Designing a minibinder against VreA

A tyrosine on an exposed strand marked our site, offering a partner both a backbone to pair with and a ring to lean on. It belongs to the target, VreA, an outer membrane TonB-dependent transducer from Orrella dioscoreae.

Target sequence: MPPGMHRYVLPRLRLHDALQQYSQITGRSVLYDARQVAGLYSAPVHGVLDPDEALRKLISLSGLSPHFSGADAFMLKARPQGSGELSPLVAQAFHAQVQSRVTQALCDEPALQDRTYHLTLLFTVGPDRRIEGLRVHAQGRPALEAPVHARLDGLPIGMTAPTDLPQPLTLQLSGRDARVRQECAP

Starting minibinder, 63 residues: DRRLIAPYQISDTETLEAYLKNGLVEAVIVDDKGEVIARWFRPPKDGFNDIFFFILLYQELRR

Co-folded model of the target and the binder:
């Protein structure tokens, strides 16, 4: 079976149940408003598919769209009504800028030098182009949360957030990411 | 179903509960009428310390 592909044998189910099975198959976490999902049903999903294709099929009848917060997590929200279309290139450039600035800011943090951390960051980039409303989760290592917060609170991003970009943002950073090796190298 | 945390009050009307259910970590926000208003779940692959992460995502879901 090709890497990243899974076999799906999912009939039409209550969407809640289909999402549970999808999460078990893919390892992705799922967040949703229970009232929006109540009474909805999934489309059947059969075959060997990548996780994004499978999800699109599964929720195709629901009127919901996925909003990803990294490779392993998403939330379901109602499709935007009349919201502007965000250019994928503009969104990608902004996300890359945010990721680069955050990673660089953490390079010198003594508490992170063993490269074993898994951080989840939730924040907004405000009109002054700085991180606001920062919350930090360090999986299994809560002592890292205060020093990471101190390094990133108010961090200048150097780029204005696109008007249509959904915020707050979620960033997941692992000490083993190639990005950390690249950005923190001399 | 195994309860993973003591119920945790998020606001005057909202309580976080978390369970190990059907082989998944499931967290829910329940209102003061007992209705589930948000659900989060994932496979139980790195322990349960990220329940706080769900609170952050729930705040994002609300806007």

Every structure and binding outcome here came from a prediction model; none was measured.

At the start, the binder's fourth strand ran alongside that tyrosine, Tyr32. Binder residues Ile37, Arg39 and Phe41 made backbone hydrogen bonds to target Ala34, Tyr32 and Val30, respectively, while the binder's helix covered target Leu31 and reached Leu122. Each mutant was made from the running best binder.

1. We began with E26I, R39E and L57H. Here's the takeaway: predicted binding improved. On the binder's pairing strand, Glu39 kept the backbone link and hydrogen-bonded to target His16 and Tyr32, where arginine had simply packed. Helix position 57 traded target Leu31 for Met75 and a hydrogen bond to Ser69, while position 26 stayed peripheral. The new polar pairings plausibly helped, though none was tested alone. All three mutations were carried forward.

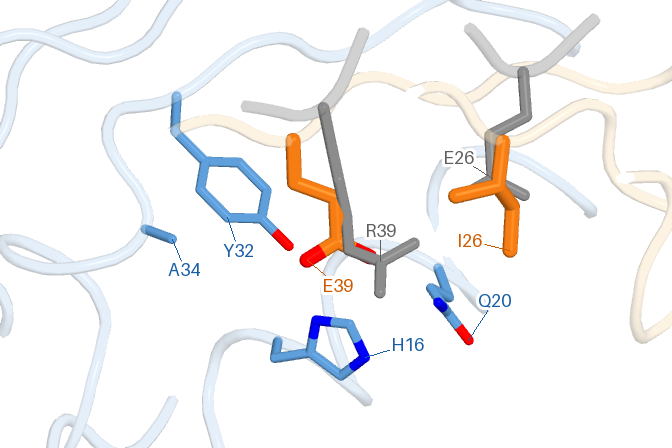
R39E and E26I near target His16, Gln20 and Tyr32, with old side chains gray, new ones orange and target residues blue. Here and below, any dashes link polar atoms that lie close in one sampled model; the text counts only contacts that most of the models share.

2. Next came D1S, W40Q, E60M and L61F. Our annotation: strongly affinity-enhancing, as modelled. In the binder's helix, Phe61 kept leucine's contacts with target Leu31, Tyr32, Asp33 and Met75 and added Lys77, so the larger ring may have filled that patch better. Binder Gln40 retained target Leu31 but gave up Ser29, position 60 moved from target Met75 to Ser69, and position 1 had no lasting partner. The four shared the credit and entered the running best.

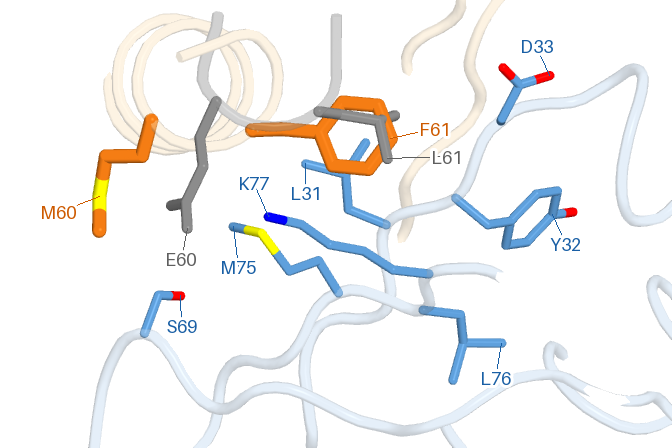
L61F and E60M beside target Leu31, Tyr32, Ser69, Met75 and Lys77.

3. The Q40F and F61L changes hurt predicted binding badly. Binder Leu61 lost target Leu31 and Met75, and nearby binder His57 lost its hydrogen bond to target Ser69. On the binder's strand, Phe40 reached target Ser29, as tryptophan had. This suggested that a ring served better at 61 than at 40, although the two effects were not separated. The running best stood.

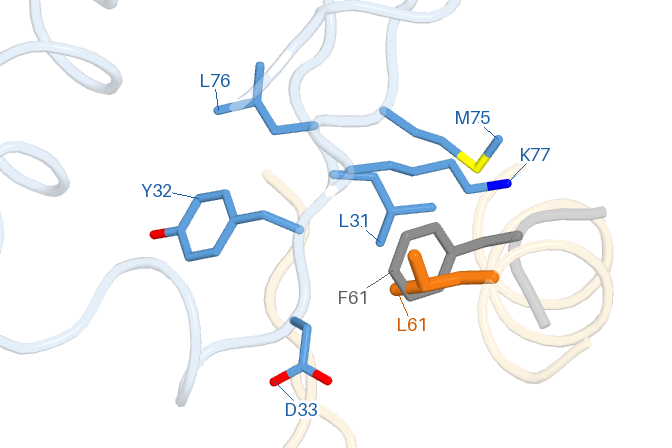
F61L among target Leu31, Tyr32, Asp33, Met75 and Lys77.

4. Here's the takeaway for V36P and Q59E: computed binding improved. Binder Pro36, in the loop before the pairing strand, only grazed target Ala34 and Arg35, and helix position 59 had no steady partner before or after. Elsewhere, binder Phe48 gained target His118 and Leu119, and binder Leu24 gained target Ser23. Proline may have stiffened the loop, but the direct contacts did not explain the gain. This mutant became the running best.

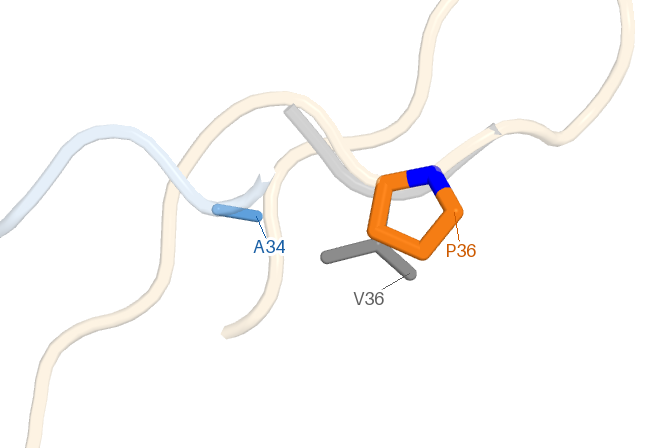
V36P beside target Ala34, with the old binder laid onto the new pose.

5. F48R, F52H and F61Y together were predicted to reduce affinity. The binder's loop residue Phe48 had rested on target His118, Leu119, Gln172, Leu173 and Ser174; arginine held none of them. In the binder's helix, His52 lost target His137, and Tyr61 lost target Tyr32 and Asp33. More polar side chains apparently packed less well, though any of the three could have been responsible. None was kept.

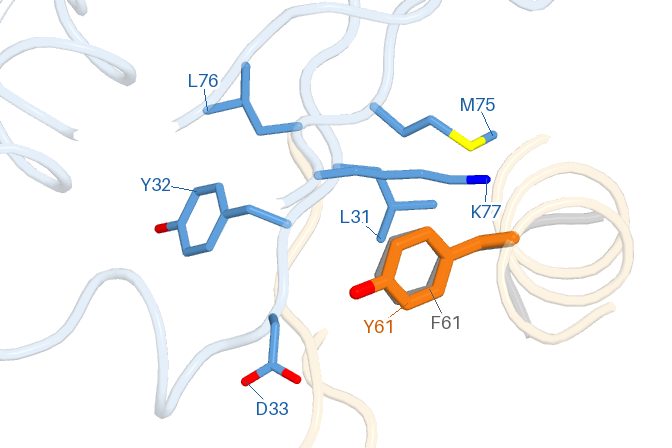
F61Y with target Leu31, Tyr32, Asp33, Met75 and Lys77.

6. The P36I, I37L and F53Y changes hurt modelled binding. Binder Leu37 preserved the backbone bond to target Ala34, and binder Ile36 now rested against that alanine. On the helix, however, both Tyr53 and His57 lost touch with target Ala73. Perhaps the added hydroxyl fitted poorly, or the loop missed its proline. The running best was unchanged.

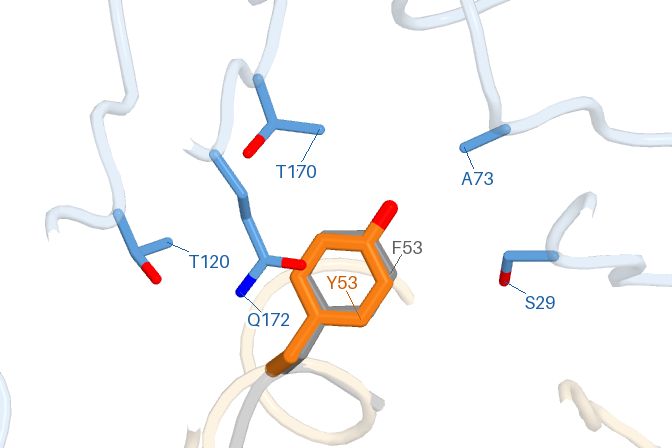
F53Y near target Ala73, Thr170 and Gln172.

7. The takeaway for L24I, Q40A and G47L was that predicted binding deteriorated sharply. The binder's strand positions 24 and 40 kept their partners, while loop position 47 lost only glancing contacts. Yet binder Phe41 and Pro43 left target Ser23, and binder Arg42 lost its hydrogen bond to target Gln172. Glycine permits backbone shapes that leucine resists, so a distorted loop was one possible cause. The mutant was dropped.

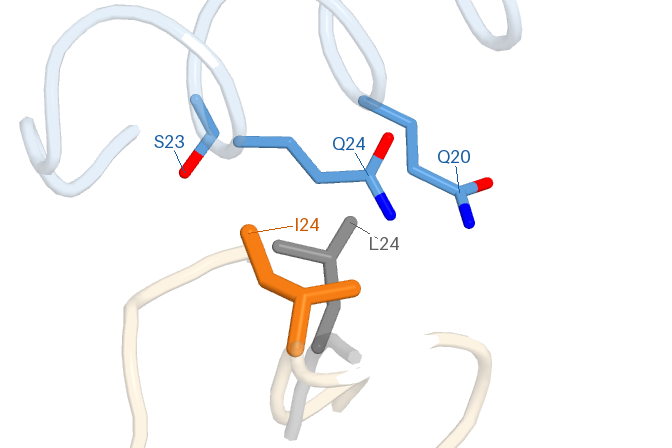
L24I against target Gln20, Ser23 and Gln24.

8. Our annotation for P36I, F41I, H57L and M60R: strongly affinity-reducing in the prediction. Binder Ile41 maintained strand pairing but no longer reached target Ser23. Binder Leu57, unable to hydrogen-bond through its side chain, left target Ser69 and its neighbours for Leu122 and Pro168. Binder Arg60 exchanged most of methionine's packing for a hydrogen bond to target Thr124, and position 36 remained marginal. The helix seemed to have shifted, and nothing was carried forward.

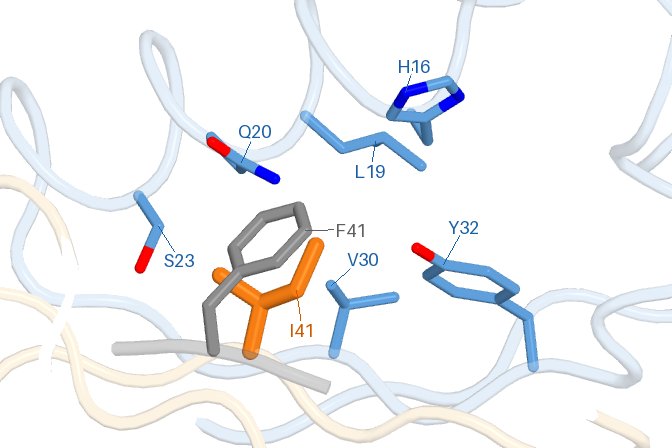
F41I among target Leu19, Gln20, Ser23, Val30 and Tyr32.

9. The N22T and R42M changes greatly hurt computed binding. The binder's loop position 22 kept its hydrogen bond to target Gln24, which ran through the binder backbone. Strand residue Met42 still lay against target Ser29 but lost arginine's bond to target Gln172, and binder Phe48 slipped off target Leu119 and Gln172. Arginine may have tied the strand to that second surface; new hydrogen bonds elsewhere did not compensate. Both mutations were discarded.

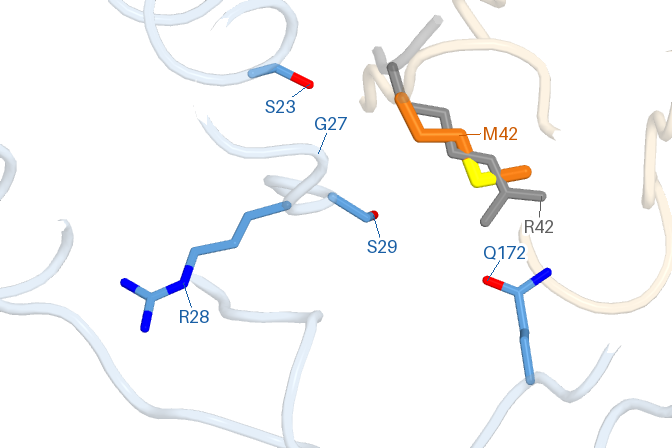
R42M near target Ser29 and Gln172.

10. For Q40N, D46E, F48W and F52Q, the takeaway was that expected binding deteriorated. Binder Trp48 and Gln52 kept the partners of the phenylalanines they replaced, binder Asn40 added a hydrogen bond to target Ser29, and Glu46 lost only a faint touch on target His118. Those contacts hardly explained the result. Possibly the helix loosened, since it lost target Ala73 and its His57 left target Met75. The running best stayed.

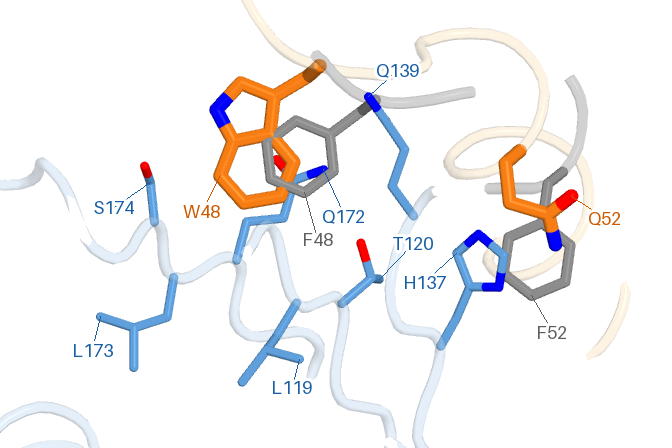
F48W and F52Q beside target Leu119, His137, Gln139 and Gln172.

11. E39M, F41V, D46R and F48Y were modelled as strongly affinity-reducing. No reliable pose emerged, so we could reason only from the old contacts. Binder Glu39 had hydrogen-bonded to target Tyr32, and binder Phe41 had nestled among target Leu19, Gln20, Ser23, Val30 and Tyr32. Methionine would probably forfeit that side-chain bond, and valine underfill that pocket, but the loop mutations could also have contributed. All four were rejected.

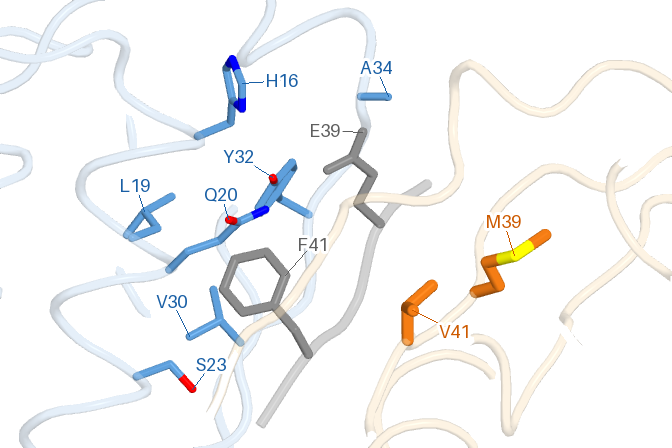
F41V and E39M laid onto the earlier design's pose, near target His16, Leu19, Val30 and Tyr32.

12. The I37T, Q40K and D46N changes hurt predicted binding severely. Again the binder could not be placed with confidence. Its Ile37 had paired with target Ala34, and its Gln40 had lain against target Leu31. A charge beside that leucine might have been costly, as might a more polar strand, but these remained guesses. The mutant was set aside.

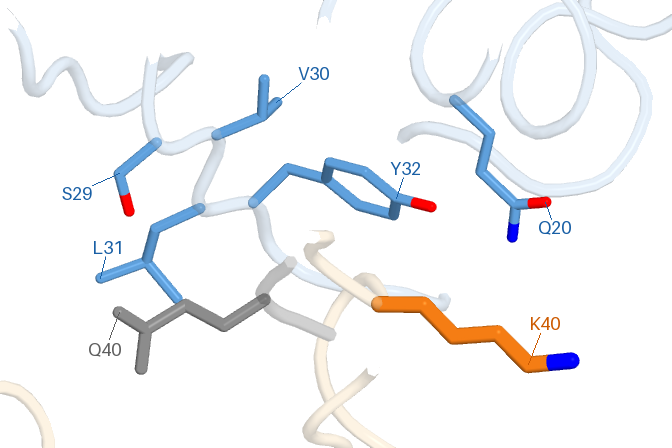
Q40K laid onto the earlier design's pose, beside target Ser29, Val30 and Leu31.

13. Here's the takeaway for E39R, F52E, F54Q and F61Y: modelled binding deteriorated steeply. Binder Arg39 kept backbone pairing with target Tyr32 but lost the side-chain hydrogen bond. Along the binder's helix, Glu52 left target His137, Gln54 lost a light touch on target Ser29, and Tyr61 held only target Leu31 and Met75. Losses on strand and helix probably added up, and the running best remained.

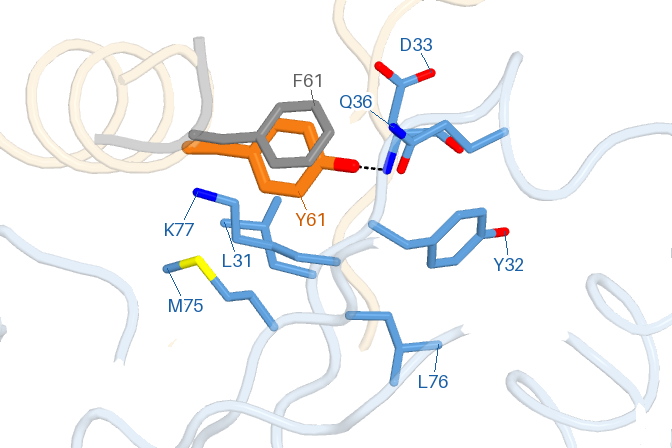
F61Y beside target Leu31, Tyr32, Asp33, Gln36 and Met75.

14. Our annotation for F48H and F61Y: affinity-reducing, by prediction. Binder His48 abandoned the surface phenylalanine had covered and merely brushed target Gln139. Binder Tyr61 gained a hydrogen bond to the backbone of target Asp33 but lost target Tyr32, as in the other Tyr61 mutants. Lost packing likely outweighed the new bond, though neither mutation was isolated. Neither was retained.

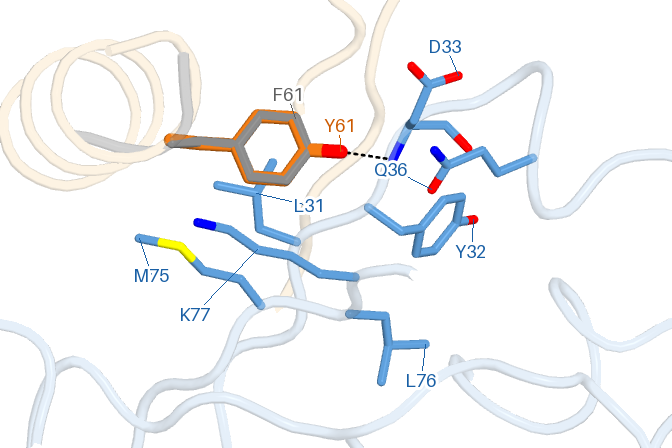
F61Y near target Tyr32, Asp33, Gln36 and Lys77.

15. The L24Q and F41A changes hurt expected binding heavily, and no trustworthy pose was found. Binder Leu24 and Phe41 had both pressed against the target helix at Gln20 and Ser23. Removing the ring while making its neighbour polar plausibly dismantled that hydrophobic grip. These mutations were dropped too.

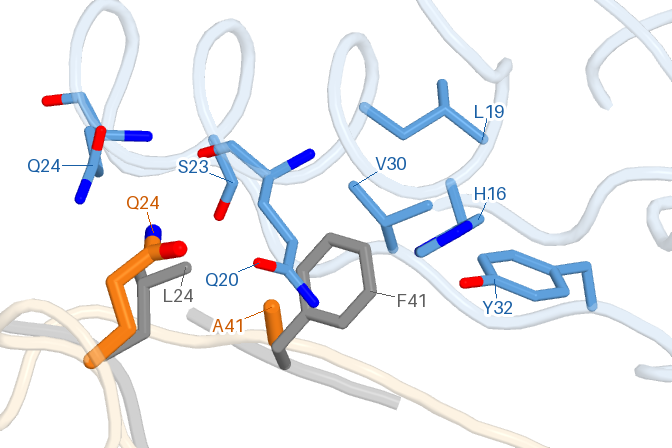
F41A and L24Q laid onto the earlier design's pose, near target Leu19, Gln20, Ser23 and Gln24.

The overall best was therefore mutant 4, predicted to bind far better than the start and with a confidently modelled interface. It carried D1S, E26I, V36P, R39E, W40Q, L57H, Q59E, E60M and L61F.

Final sequence: SRRLIAPYQISDTETLEAYLKNGLVIAVIVDDKGEPIAEQFRPPKDGFNDIFFFILHYEMFRR

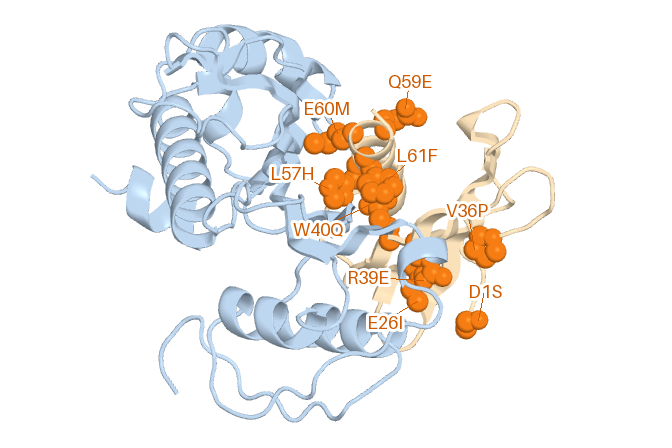
The final complex, with the target pale blue, the binder pale orange and side chains that differ from the start as orange spheres.

So what did this target want? The predictions favored a binder strand paired through positions 37, 39 and 41 with target Ala34, Tyr32 and Val30. Along it, they favored glutamate at 39 bonding to target Tyr32, neutral glutamine at 40 over target Leu31, phenylalanine at 41 and leucine at neighbouring 24 against the target helix, and arginine at 42 reaching target Gln172. Beyond the strand, they favored binder phenylalanines at 48 by target Leu119, at 52 by His137, at 53 by Ala73 and at 61 by Tyr32 and Met75, with binder His57 bonding to target Ser69 and binder Met60 resting on target Leu122.

They disfavored mutants that shrank binder position 41, put arginine or histidine at 48, replaced Arg42 or Gly47, or offered leucine or tyrosine at 61. Since mutations always came in groups, each of those preferences remained an inference.